# Shaping a minibinder against ribonuclease VapC

The target is ribonuclease VapC from Candidatus Gottesmanbacteria, or possibly one domain of it.

Its sequence is: MFVDTNIFVDFLRGRDDAVSFFESHQTAVKTSVIVELELIDGLKSKRDIAVLQKHLFGLFDITIIQINDEISAKAESIFKDYRHSHGISINDSLIAATAISIGEPLITHNKKHFSFIRGFQSVNPY

The 90-residue minibinder starts as: GFEERLEEIFEEVMEKREDRFEELRKEAGGDEDDEKYIKKPERGFESAALRFYFYVLFNGDEELLESFAEYLEAAVVYAVDEARRHLARR

Backbone model:
Amino acid sequence: MFVDTNIFVDFLRGRDDAVSFFESHQTAVKTSVIVELELIDGLKSKRDIAVLQKHLFGLFDITIIQINDEISAKAESIFKDYRHSHGISINDSLIAATAISIGEPLITHNKKHFSFIRGFQSVNPY
Amino acid sequence: GFEERLEEIFEEVMEKREDRFEELRKEAGGDEDDEKYIKKPERGFESAALRFYFYVLFNGDEELLESFAEYLEAAVVYAVDEARRHLARR
Repeated sequence: MFVDTNIFVDFLRGRDDAVSFFESHQTAVKTSVIVELELIDGLKSKRDIAVLQKHLFGLFDITIIQINDEISAKAESIFKDYRHSHGISINDSLIAATAISIGEPLITHNKKHFSFIRGFQSVNPY
Repeated sequence: GFEERLEEIFEEVMEKREDRFEELRKEAGGDEDDEKYIKKPERGFESAALRFYFYVLFNGDEELLESFAEYLEAAVVYAVDEARRHLARR
């Protein structure tokens, strides 16, 4: 399953729904390198990055999907199509492009941020 | 400082947890069918410990460090006992 930043943030903050979501699933978790970087952006030090990478991503066998040529091109297209009409961010364009490229819906509780993108599906897990 | 001490406490407990659960797996004979009874309490502890680390990082101070260490050490013992009880009921 392919997971957005806000689900990880809710988990780390101890929101019961998010904790239950991660603890009830046995399927390996996938996420974007963009999501990893957004989590890191909220941290205070390199020590905290090491804790995140070693323990959060190791604990749930999280696979980090990198940006390749296909994803980059899809993100460019998404951003051009929706930036001025819907205010999509660069980061959200890359995250959506990754979900499309791997053929998986994006797990997020902010479906409105993505619902306008054609060929794309998002799911609120709560 | 505070953040360095927090990380040191956390990593020490996580390492002890790894050792304790490895010992439990050896005692259980390493049977693959038993892994689910051990893994669930282990994941529960790891999840709770990780969330507590970030709570202390963003909301805590030096006073909370002693409580953090004490709670994590007790929690790993509890999780090992929970796994042992699950194995006994199999």

The site on VapC combines hydrophobic residues, including F11, L12, L43, V51, L52, L56 and L59, with polar ones such as E23, K44, R47, D48 and H55. The binder meets it with helices 1 and 2. All structures, and all verdicts on whether binding rises, falls or holds, are computed rather than measured. Each round edits the working design, meaning the best one so far.

## Helix 2 against the target

Would I regret ordering S47T, given that binder S47 touches target F11 and hydrogen-bonds to target E23? Probably; predicted binding gets worse, and serine stays. The variant cannot be placed reliably. Threonine's extra methyl group may crowd the spot or suit the helix less well.

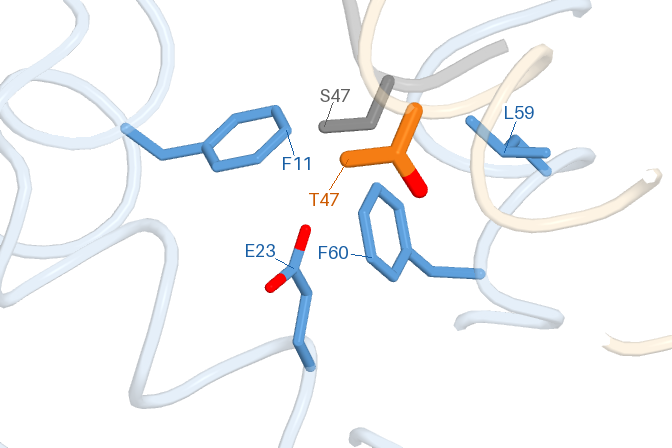
Binder S47T, with the old side chain gray, the new one orange and target F11, E23, L59 and F60 blue. Each close-up shows one of several predicted models, with close polar atoms joined by dashes; the description keeps to bonds found in a majority of the models.

Would R51P be worth keeping, when binder R51 lies against target F11 and V19 and forms a salt bridge with target E23? Not especially; predicted binding barely changes, and arginine stays. Proline touches target F11, L12 and G14, which may offset losing both the salt bridge and the hydrogen bond from binder S47.

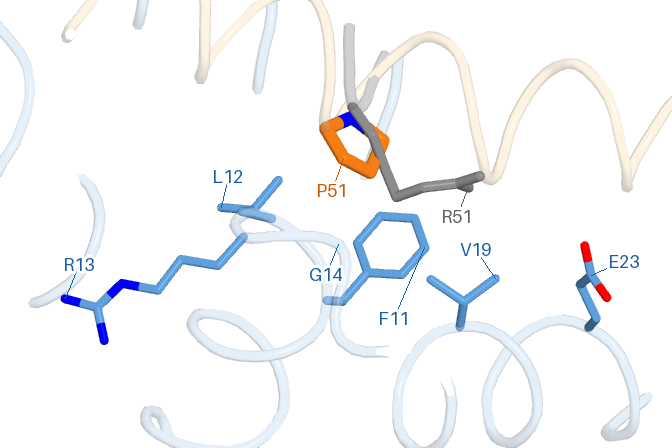
Binder R51P with target F11, L12, G14, V19 and E23.

Can L57P be called beneficial, where binder L57 touches target D48 and makes a backbone hydrogen bond to target K44? No, it is predicted to be very detrimental, and no dependable complex emerges. Proline lacks an amide hydrogen and may distort this stretch of helix 2.

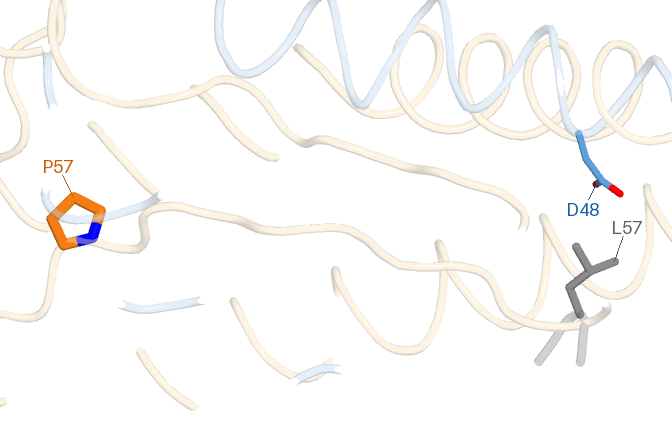
Binder L57P, laid onto the earlier design's pose, with target D48.

Does F54P retain, exceed or fall short of the working design's binding, given that binder F54 nestles among target L12, L43, V51 and L52? It falls far short in the prediction, with no settled placement. Proline probably empties a hydrophobic pocket while also straining the helix.

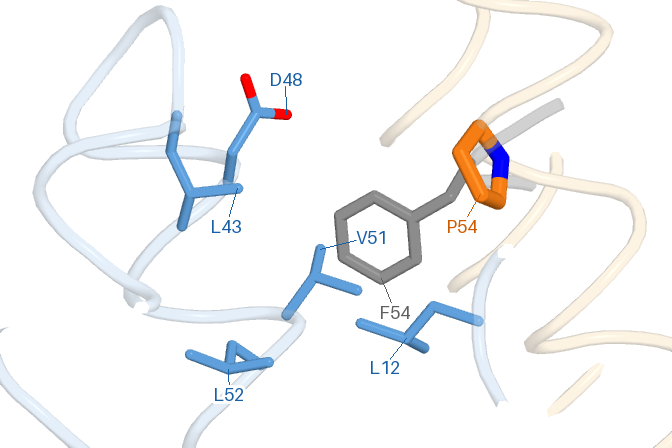
Binder F54P, overlaid on the earlier design's pose, with target L12, L43, V51 and L52.

Is L57V, which shortens the binder leucine beside target K44 and D48, an order I'd regret? Not really; predicted binding is about the same, and leucine stays. Valine preserves both contacts, suggesting that a smaller aliphatic side chain suffices if the backbone is undisturbed.

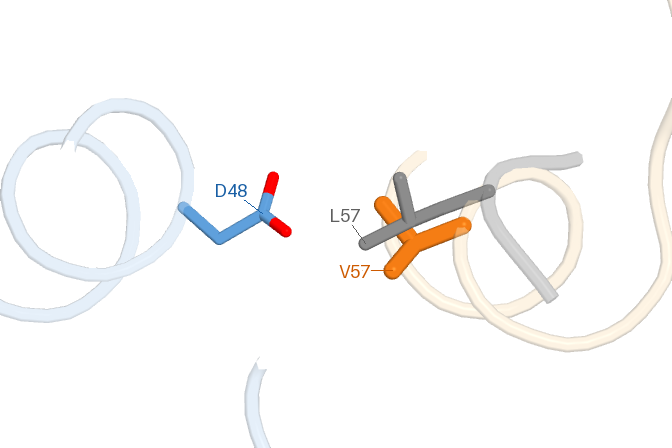
Binder L57V beside target D48.

## Helix 1 and the hydrophobic centre

If E3D were adopted at binder E3, which only grazes target K44 and R47, would it be worth keeping? Not especially; computed binding hardly moves, and the edit is set aside. Aspartate grazes the same pair, so the same charge on a shorter side chain seems to alter little.

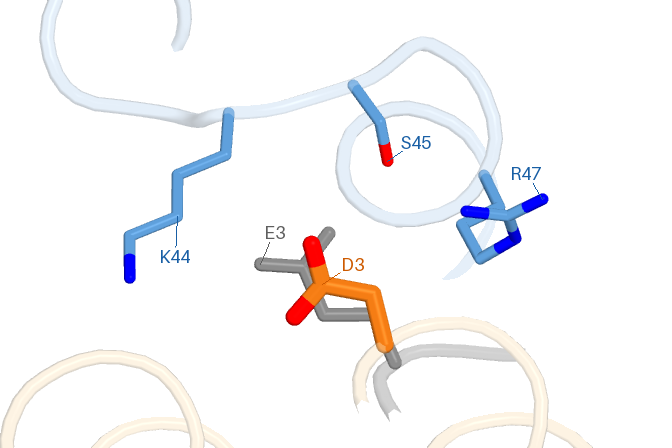
Binder E3D with target K44, S45 and R47.

Does F10S benefit engagement by replacing the binder ring that rests on target V51 and H55? No, predicted binding suffers greatly, and the binder's position becomes uncertain. Small, polar serine presumably cannot cover the surface that phenylalanine buries.

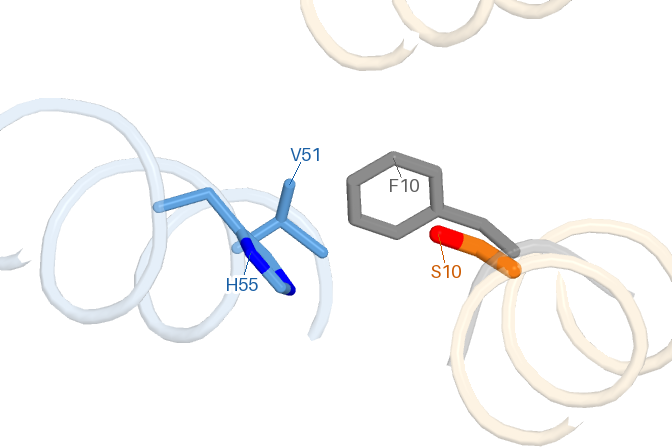
Binder F10S with target V51 and H55.

How does E7F compare with the working design, whose E7 leans on target R47? It exceeds it in predicted binding and is carried forward. The ring keeps the contact with target R47 and also reaches target V51, while binder L57 gains packing against target K44. An aromatic face likely suits both the flat end of arginine and the nonpolar valine.

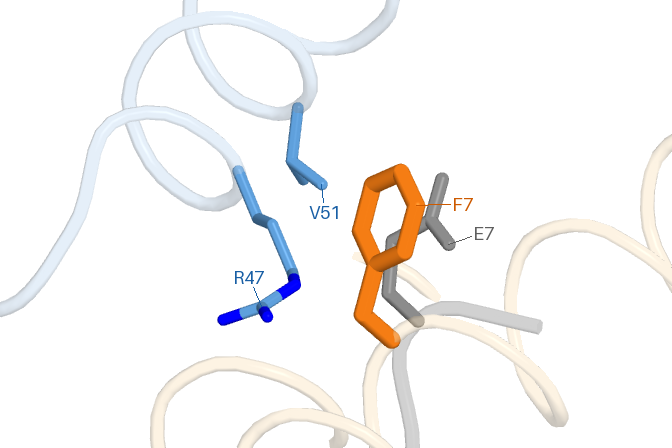
Binder E7F with target R47 and V51.

Would I regret L50K, on helix 2, where binder L50 sits among target F11, L12, H55 and L56? Probably; predicted binding gets much worse, with no convincing bound arrangement. The likely cost is burying a charge in largely hydrophobic surroundings.

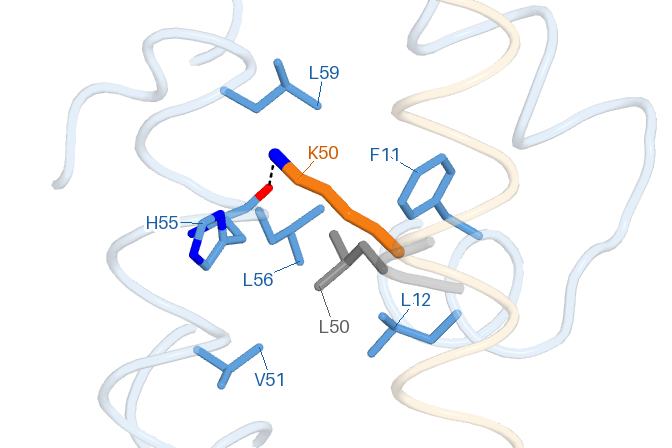
Binder L50K among target F11, L12, H55 and L56.

## Around target K44 and the following helix

Is E3Q worth keeping, now that binder E3 touches target K44 and forms a salt bridge with it in the working design? Yes, predicted binding improves, and E3Q joins E7F. Glutamine still touches target K44 without the salt bridge. Binder F54 picks up contact with target L52, and binder E11 loses its hydrogen bond to target H55. These shifts do not clearly explain the gain.

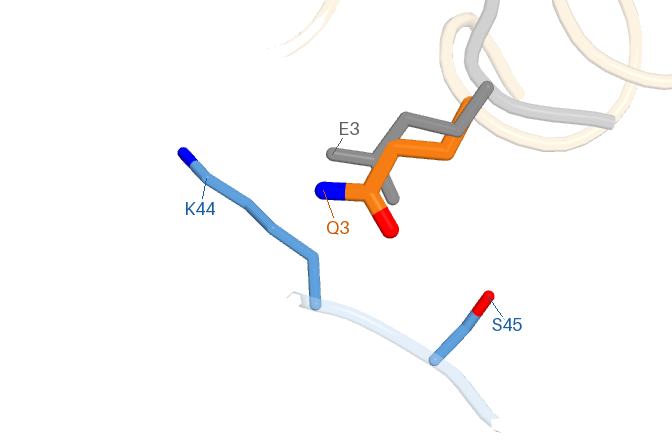
Binder E3Q with target K44 and S45.

Can F58E be regarded as helpful, when binder F58 on helix 2 covers the target's G42, L43 and K44? No, it is predicted to be highly detrimental. Glutamate only brushes target K44, and binder Q3, R43 and E46 each lose an interaction. Binder E11 gains polar bonds to target K54 and H55, but these apparently cannot replace a ring lying across the loop.

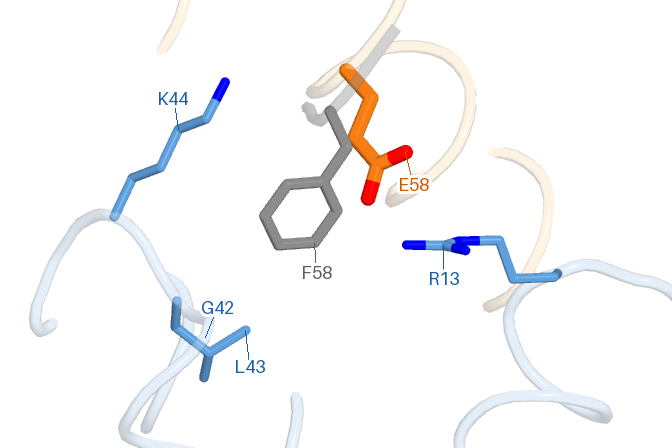
Binder F58E with target G42, L43 and K44.

Does E11Y retain the working design's binding, where binder E11 on helix 1 just skims target H55? It roughly retains it in the prediction, and glutamate stays. Tyrosine finds no lasting partner on the target, which suggests that this position contributes little.

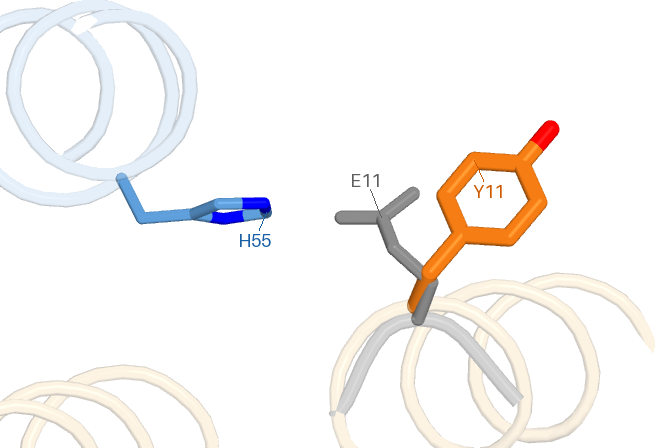
Binder E11Y with target H55.

Would I be sorry to order L57F, enlarging the binder leucine that lies against target K44 and D48? Probably; predicted binding drops sharply. The ring adds contact with target L43, but binder F58 loses target L43 and K44, and binder L50 loses target F11. Since valine is tolerated here, the likely problem is bulk that displaces the neighbouring ring.

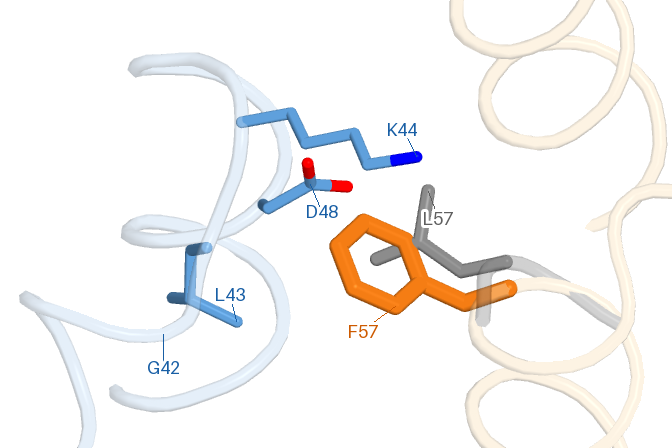
Binder L57F with target G42, L43, K44 and D48.

Would Y53I earn its place on helix 2, where binder Y53 hydrogen-bonds to target D48 and touches target V51? No, predicted binding declines steeply, and the complex cannot be modelled with confidence. Isoleucine has neither the hydroxyl nor the ring's reach, and this edit cannot tell which matters more.

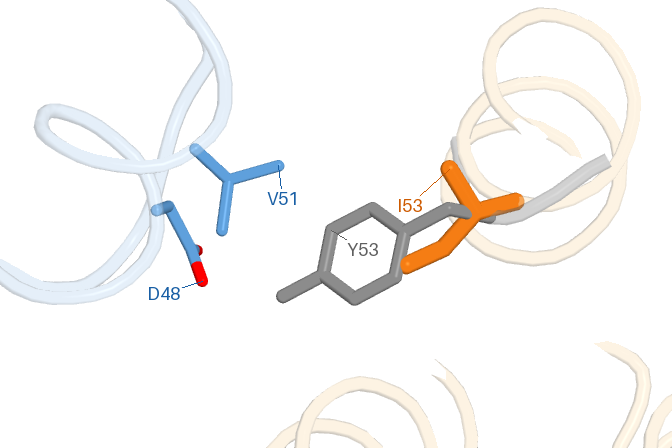
Binder Y53I with target D48 and V51.

Is F7E beneficial, restoring glutamate where binder F7 meets target R47 and V51? No, it is strongly detrimental to predicted binding. Glutamate keeps target R47 but loses V51, and binder Q3, E46 and L50 shed interactions even as binder E11 gains some. Together with the E7F round, this suggests that nonpolar coverage matters more here than a charge opposite to the arginine's.

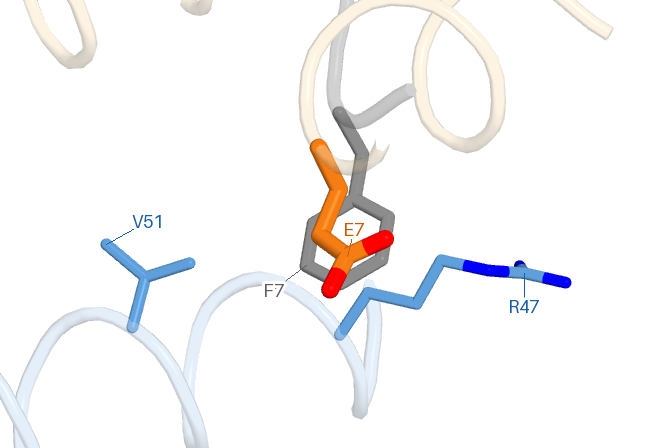
Binder F7E with target R47 and V51.

## The edges at target R47 and L59

Does E4Y match, exceed or fall short of the working design, whose E4 on helix 1 touches target R47 and forms a salt bridge with it? It falls short in predicted binding. Tyrosine keeps the contact without the charge pairing, and binder Q3 loses target K44. Unlike binder position 7, this one seems better served by an acid.

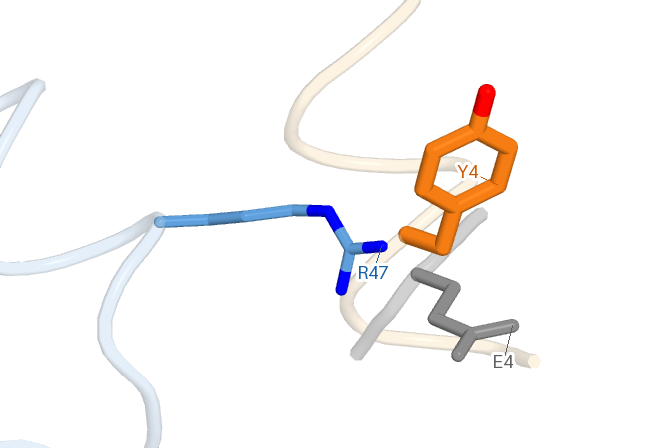
Binder E4Y with target R47.

Is R43I something I'd regret ordering, given that binder R43 on helix 2 touches target L59 and hydrogen-bonds to its backbone? No, it improves predicted binding and is kept. Isoleucine stays against target L59 without the hydrogen bond, and binder S47 gains packing against target E23. A compact hydrophobic side chain may be a better partner for leucine than a flexible, charged one.

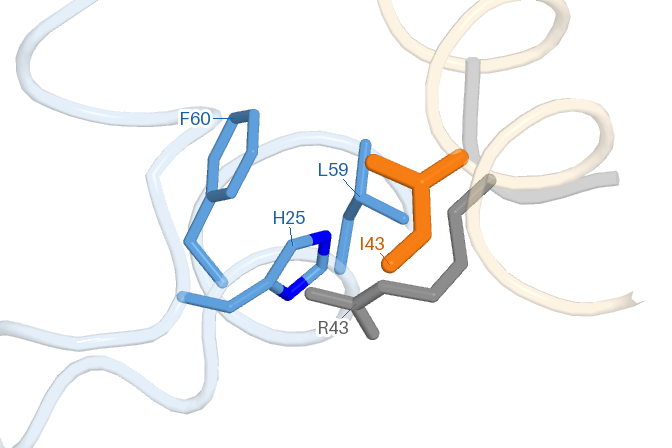
Binder R43I with target H25, L59 and F60.

## The interface as a whole

The best design overall is E3Q+E7F+R43I. It is predicted to bind far better than the start, and its interface is modelled with confidence.

Its sequence is: GFQERLFEIFEEVMEKREDRFEELRKEAGGDEDDEKYIKKPEIGFESAALRFYFYVLFNGDEELLESFAEYLEAAVVYAVDEARRHLARR

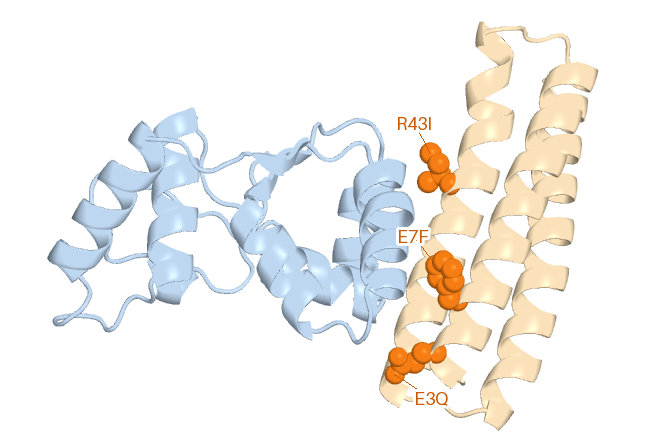
The whole final complex, with the target pale blue, the binder pale orange and the side chains of E3Q+E7F+R43I as orange spheres.

What does this target want from a binder? The predictions favor a hydrophobic face spanning both helices. On the binder, that means leucine at 50 against target F11, L12 and L56, and aromatic rings at 7 and 10 around target V51, at 54 between target L12 and L52, and at 58 over target G42 to K44. Binder Y53 adds a ring whose hydroxyl reaches target D48.

Around that face, the predictions favor binder glutamine over glutamate at 3, glutamate over tyrosine at 4, isoleucine over arginine at 43, serine over threonine at 47, and leucine or valine at 57. Binder positions 11 and 51 each tolerate the one replacement tried.

They argue against charge at binder positions 7, 50 and 58, a small polar residue at 10, a bulky ring at 57, and proline at 54 or 57. A nearby lysine or arginine on the target is not reason enough to add an acid, since of the glutamates facing target K44 and R47, only the one at binder position 4 is preferred to its uncharged alternative.